# Side-chain swaps in a nanobody against a Coniochaeta SMP domain-containing protein

The target is an SMP domain-containing protein from Coniochaeta, possibly a single domain of it. Nothing was tested at the bench, so all structures and binding effects are model predictions.

Target sequence: MASTKEALHNKAIAGEEISQQVVDELRQEETPEGAQQPPRGSTAAMAQSLHDKQQNLQHVVEEVTSKPESEFTQEDASKVMSAESRAMDGIRPPKGSTSAHVQSVATHNAQAQQQQEDGTAVAA

Starting nanobody: EVQLVESGGGLVQPGRSLTLSCAASGFIFVISPMGWYRQAPGKQRELVAAITLKSPDYADSVKGRFTISRDNAKNSIYLQMNSLRPEDTALYYCAAEGRLTNDLYWGQGTQVTVSS

Predicted starting complex, target first:
Amino acid sequence: MASTKEALHNKAIAGEEISQQVVDELRQEETPEGAQQPPRGSTAAMAQSLHDKQQNLQHVVEEVTSKPESEFTQEDASKVMSAESRAMDGIRPPKGSTSAHVQSVATHNAQAQQQQEDGTAVAA
Amino acid sequence: EVQLVESGGGLVQPGRSLTLSCAASGFIFVISPMGWYRQAPGKQRELVAAITLKSPDYADSVKGRFTISRDNAKNSIYLQMNSLRPEDTALYYCAAEGRLTNDLYWGQGTQVTVSS
């Protein structure tokens, strides 16, 4: 029981998929005969929560990347970091992560915007 | 389980083109940095191209000839290899970056041989 929740946590922090099929299998295994759903706080409930957070992360990333990287903002980076952390069972995304990449691009864009604004006073 | 399956390798003449494909499963594809590595006989495995979201990065030896791309709908990355040279001969590996340790997950590789 505890080892199964630890396994879900480890999958989440590794970025491994926790699919709806896995959730459904855990529900089947953990629902007492005669009950309609597993107990609150069960392994199936944890798996459902992490699956939903992974789906939200996919949505957030697809939304942010629907535009050119030159348009990424600090708000985009914050959204991705929050979604990624939740999908990682609350762990801060590491260096080299997708949120770290979005943050780097957003910082660069902000610096380029400032340089361009400063540069408009110079004869092109 | 994490799986990376390469395809598209083969024997080609210099100056020709090949496209490698890598189908991925078992991890959150949209957020995973991925790339292509190659290992020629007697040499160390080296990065060829990497892609984070929409941002590609290339080894100097392949810039302008190779293009990495990502298709999130197919959970796949591709390597378009143009103007192939004999020195591009190698076993090409798909790789994905693991989150916990920054270790790379590897495919089995696909052989590219460029010779007359």

Numbering is sequential along each chain, not by an antibody scheme. The nanobody's CDR1 loop forms backbone hydrogen bonds with target G15 and E17 and rests against the helix bearing target Q54 to V61. CDR2 meets target T65 and H101, while CDR3 covers target I13, A14, E84 and M88. Every swap is in the binder, and each mutant is built from and compared with the working design, the best so far.

## I28F/L53K

In CDR1, I28 touches target G15 and Q54; in CDR2, L53 touches target T65, T98 and H101. How do phenylalanine and lysine fare in their places?

Prediction: The pair is highly damaging, and the model finds no reliable placement. A bulky ring or a partly buried charge could be responsible.

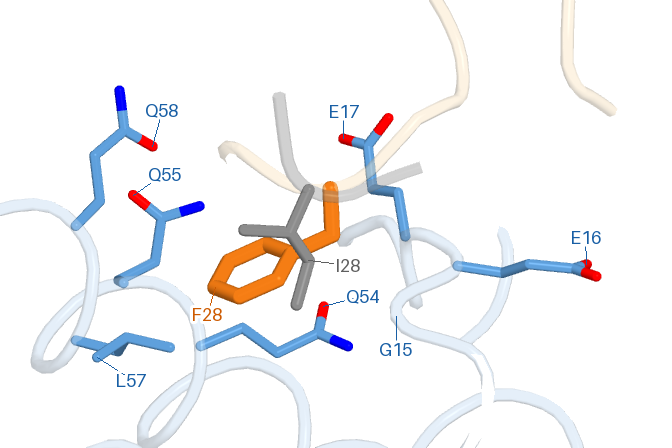
I28F near target G15, Q54 and L57, with the old side chain gray, the new one orange and target residues blue. In every panel, a dashed line is a polar contact in that particular model; the discussion ignores those that don't recur across predictions.

## R99Y

R99 in CDR3 touches target A14 and M88 and forms a salt bridge with target E84. What does tyrosine do here?

Prediction: The swap is advantageous and enters the working design. Y99 hydrogen-bonds to target E84 and the A14 backbone, and also reaches target I13, G15 and P94. Broader packing probably outweighs the lost charge pairing.

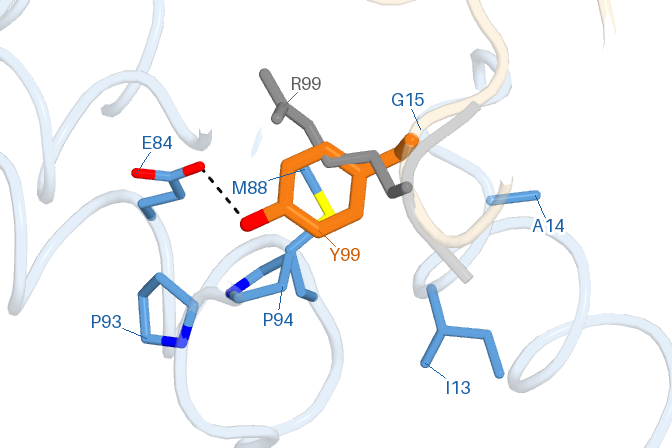
R99Y among target A14, E84, M88 and P94.

## S55L

S55 in CDR2 hydrogen-bonds to target E69. What follows from a swap to leucine?

Prediction: It is tolerated but not carried forward. L55 makes no lasting contact, suggesting that the hydrogen bond contributes little.

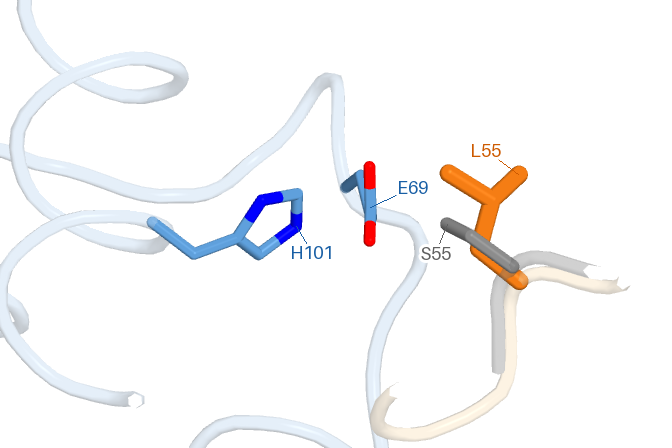
S55L near target E69 and H101.

## I28D/L53I

Binder I28 lies against target G15, Q54 and L57, and binder L53 against target T65, T98 and H101. What if they become aspartate and isoleucine?

Prediction: By the model, this mutant is far less likely to bind, and its placement is uncertain. Burying a carboxylate beside target L57 seems a likelier cause than the conservative swap at 53.

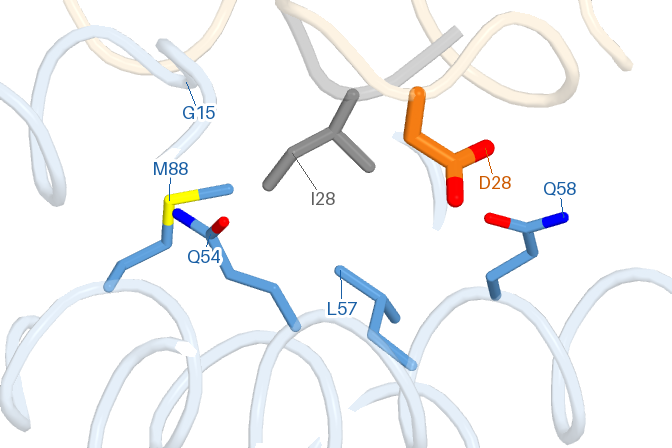
I28D laid onto the earlier design's pose, near target G15, Q54 and L57.

## T52F/L100D

T52 in CDR2 now has no stable contact, while L100 in CDR3 touches target I13 and I91. How do phenylalanine and aspartate compare?

Prediction: Binding becomes more likely, and both swaps are kept. F52 meets target H101 and D100 meets target P94, although binder L53 leaves H101 and binder I31 loses its hydrogen bond to target T98. Ring packing against histidine may help, but neither swap is tested alone.

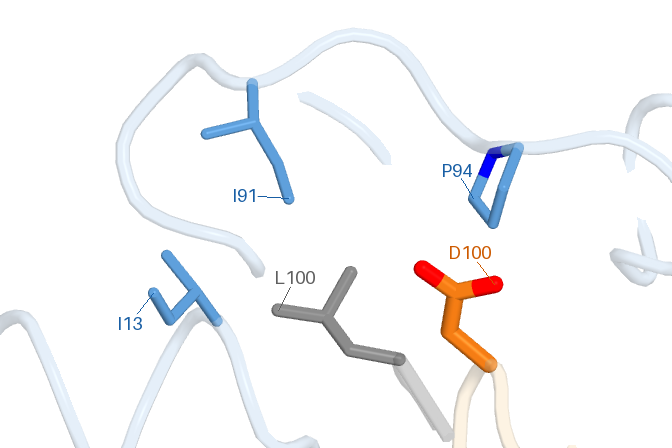
L100D beside target I13, I91 and P94.

## V30F/D100W

V30 in CDR1 rests on target Q58 and V61, and binder D100 on target P94. What happens with aromatic rings at both sites?

Prediction: They are strongly damaging. F30 keeps the same partners, while W100 adds target I13, M88 and I91. The added contacts do not explain the loss, though either ring may be too bulky.

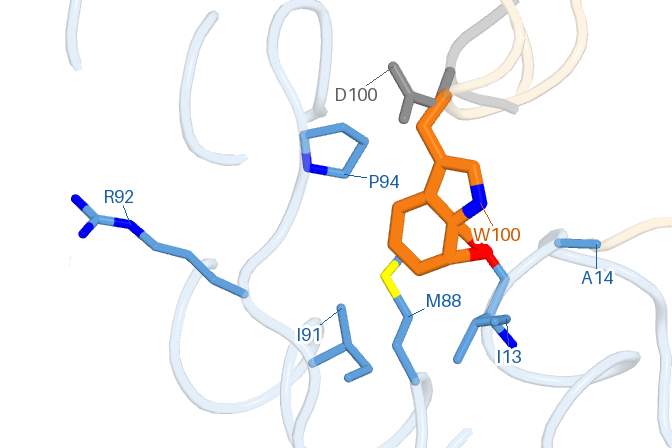
D100W among target I13, M88, I91 and P94.

## I28L/V30I

Binder I28 touches target G15, Q54 and M88, and binder V30 touches target Q58 and V61. What comes of leucine and isoleucine here?

Prediction: The likelihood of binding hardly moves, and the working design stands. L28 loses target M88, while I30 gains target E62. Both sites seem to accept similar aliphatic side chains.

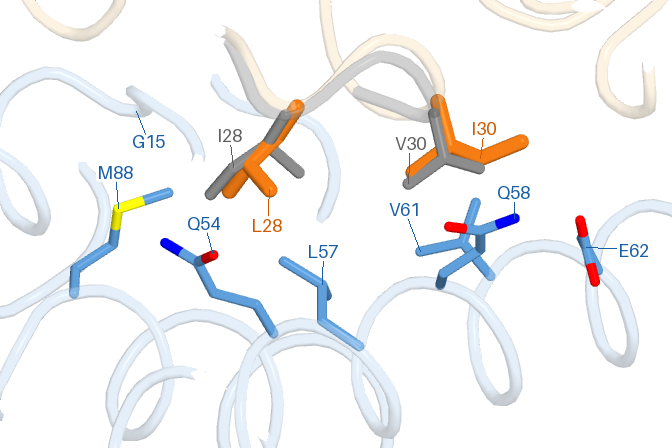
I28L/V30I near target G15, Q54, Q58 and V61.

## F27Y

F27 in CDR1 only grazes target G15, E16 and E17. What is the effect of adding a hydroxyl?

Prediction: The mutant is much less likely to bind. Y27 grazes the same residues; elsewhere, binder D100 loses target P94 and binder Y99 gains target S97. These shifts offer no clear explanation, but phenylalanine may support the loop's shape.

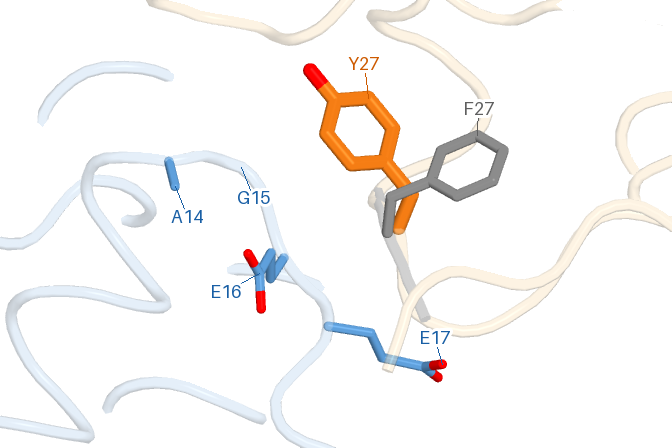
F27Y beside target G15, E16 and E17.

## F52L/P56T

In CDR2, F52 leans on target H101 and P56 has no regular partner. How do leucine and threonine perform?

Prediction: Together they are damaging. L52 still touches target H101, and T56 stays off the interface. Leucine may match histidine less well than a flat ring does, or losing proline may loosen the loop.

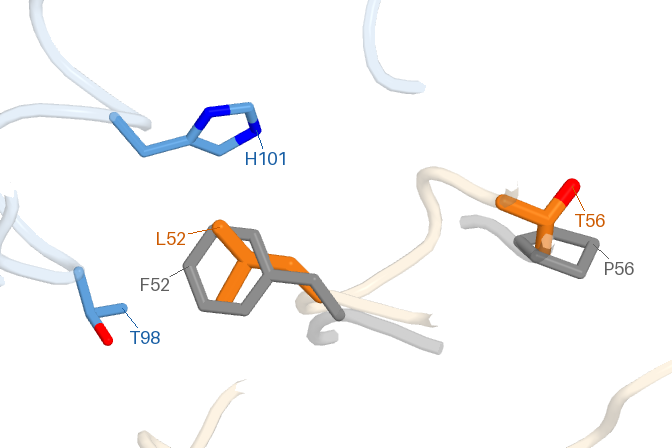
F52L/P56T near target T98 and H101.

## E97D/T101S

Neither E97 nor T101 in CDR3 consistently contacts the target. What if each loses a carbon?

Prediction: Binding becomes far less likely. Neither new residue engages the target, but contacts shift: binder Y99 loses target G15 and binder D100 loses target P94. The original residues may help position CDR3.

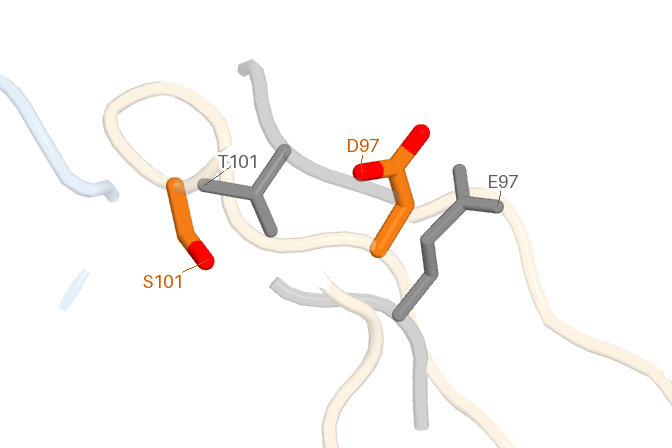
E97D/T101S, with no target residue close enough to draw.

## I28Q/F52S

Binder I28 contacts target G15, Q54 and M88, and binder F52 contacts target H101. How do polar replacements fare?

Prediction: The pair is severely damaging. Q28 keeps the backbone bond to target G15 but loses target M88, and S52 merely brushes target H101. Reduced nonpolar packing at either site is a plausible cause.

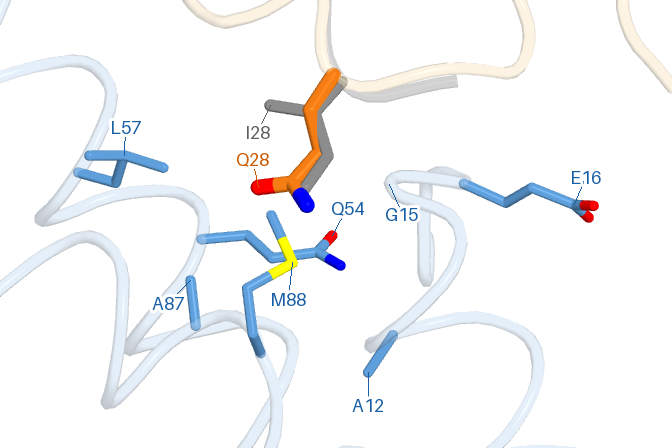
I28Q among target G15, Q54, L57 and M88.

## G26R/Y99M

G26 in CDR1 pairs with the backbone of target E17. Binder Y99 touches target A14, G15, M88 and P94 and hydrogen-bonds to target E84. What do arginine and methionine bring?

Prediction: The model rates this mutant much less likely to bind. R26 keeps the backbone pairing, but M99 loses target P94 and the hydrogen bond to E84. The missing phenol ring may be the cause, though glycine's flexibility could also matter.

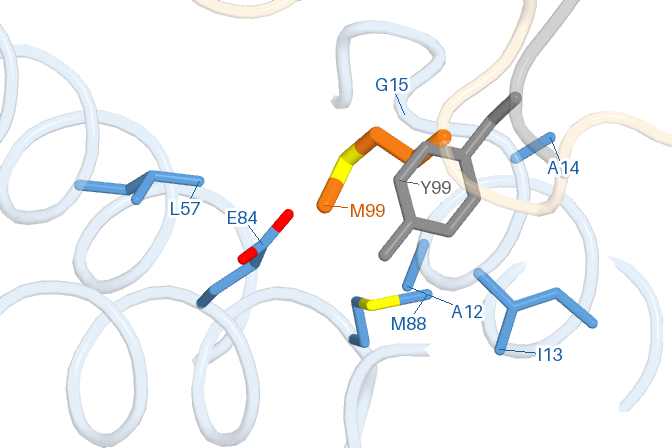
Y99M near target A14, G15, E84 and M88.

## L53I/G98R

Binder L53 touches target T65 and T98, while G98 in CDR3 has no stable contact. What happens with isoleucine and arginine?

Prediction: The combination is advantageous and becomes the working design. I53 adds target H101, R98 meets target A14, and binder I28 trades target M88 for L57. Either swap may improve the surface fit; the arginine forms no salt bridge with the target.

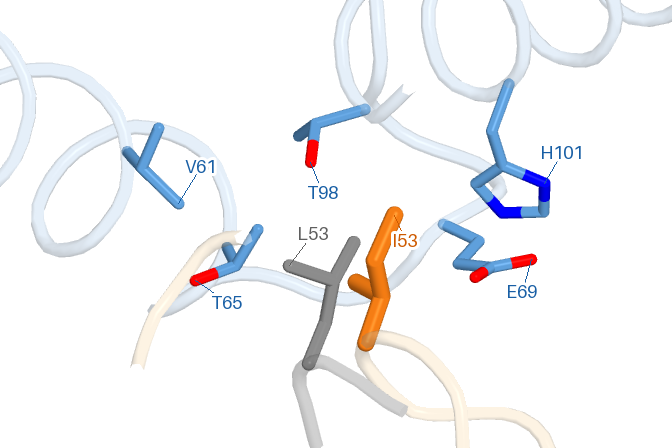
L53I beside target T65, T98 and H101.

## I28S

Binder I28 sits against target G15, Q54 and L57. How does serine compare?

Prediction: This single swap is very damaging. The backbone bond to target G15 survives but the packing disappears, which suggests that the nonpolar side chain is an anchor.

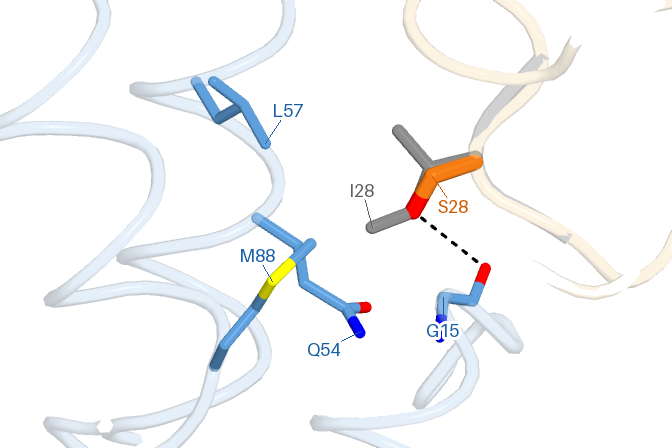
I28S near target G15, Q54 and L57.

## S32T/D100N

S32 in CDR1 has no lasting contact, and binder D100 now touches target I13 and A14. What follows from threonine and asparagine?

Prediction: The pair is tolerated, though not adopted. T32 stays off the target, and N100 shifts to target P94. A negative charge at 100 appears unnecessary.

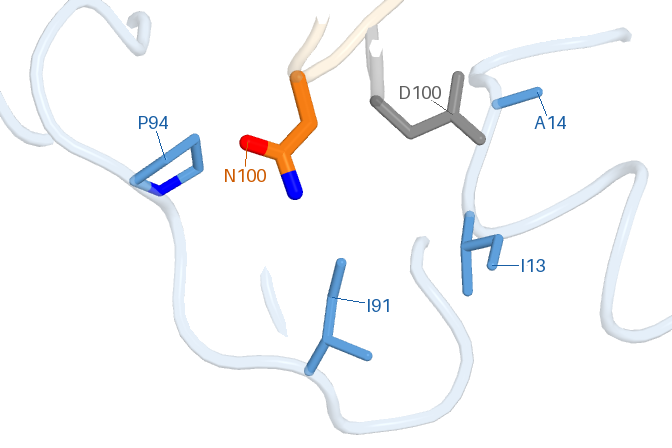
D100N among target I13, A14, I91 and P94.

## F52H/R98K

Binder F52 covers target G96, S97 and H101, and binder R98 touches target A14. How do histidine and lysine do?

Prediction: By the model, binding is less likely. Both new residues only skim their partners, perhaps because these smaller relatives fill the space less well.

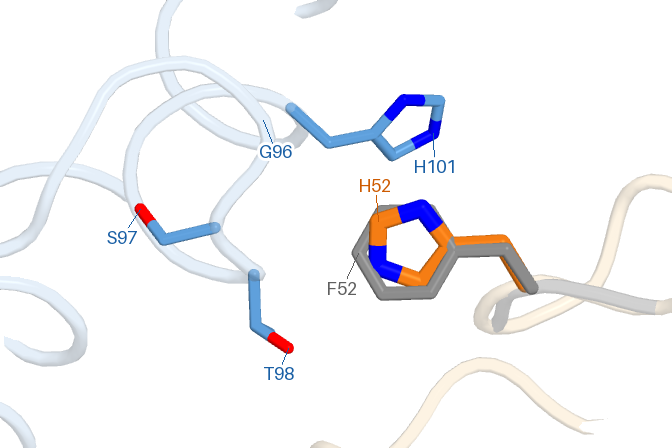
F52H beside target G96, S97 and H101.

## I28W/K54E

Binder I28 contacts target G15, Q54 and L57, while K54 in CDR2 hydrogen-bonds to the backbone of target T65 and K67. What do tryptophan and glutamate change?

Prediction: They are heavily damaging. W28 spreads onto target A12, A87 and M88, while E54 loses lysine's hydrogen bonds and sits near target E69. Charge repulsion, an oversized ring or both may be responsible.

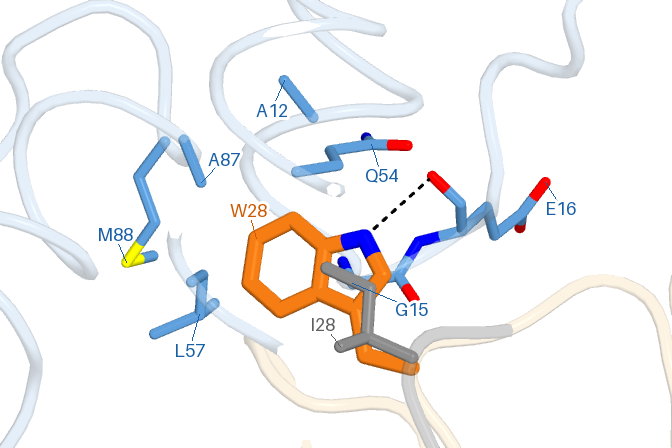
I28W among target A12, G15, L57 and M88.

## What the predictions favor

The best-ranked variant carries T52F/L53I/G98R/R99Y/L100D. By the model, it is far more likely to bind than the start, and its interface is confidently placed.

Final sequence: EVQLVESGGGLVQPGRSLTLSCAASGFIFVISPMGWYRQAPGKQRELVAAIFIKSPDYADSVKGRFTISRDNAKNSIYLQMNSLRPEDTALYYCAAERYDTNDLYWGQGTQVTVSS

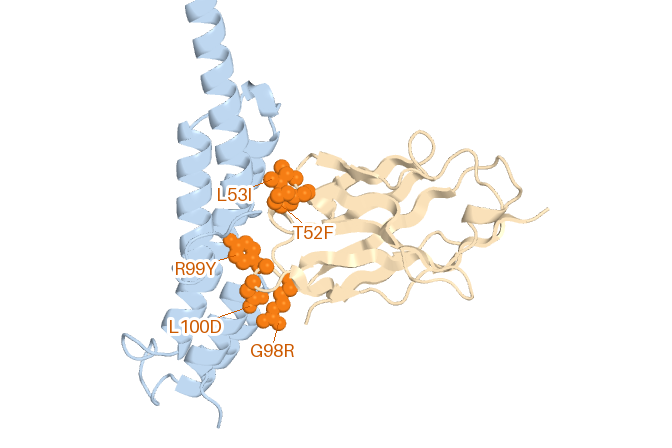
The whole final complex, with the target pale blue, the binder pale orange and side chains that differ from the start as orange spheres.

In CDR1, the predictions favor backbone pairing with target G15 and E17, isoleucine or leucine at binder position 28, and valine or isoleucine at 30. In CDR2, they favor phenylalanine at 52 and isoleucine at 53 against target H101, with lysine at 54 bonding to the target backbone. In CDR3, they favor tyrosine at 99 against target E84 and M88, flanked by arginine at 98 and a small polar residue at 100. Single swaps support I28 and Y99, while these other preferences rest on paired swaps.

The model disfavors polar or aromatic residues at binder position 28, acid near target E69, and large rings at binder positions 30 and 100 together. It also favors leaving binder F27, E97 and T101 alone, since even conservative swaps at sites with little target contact can be predicted to do great damage.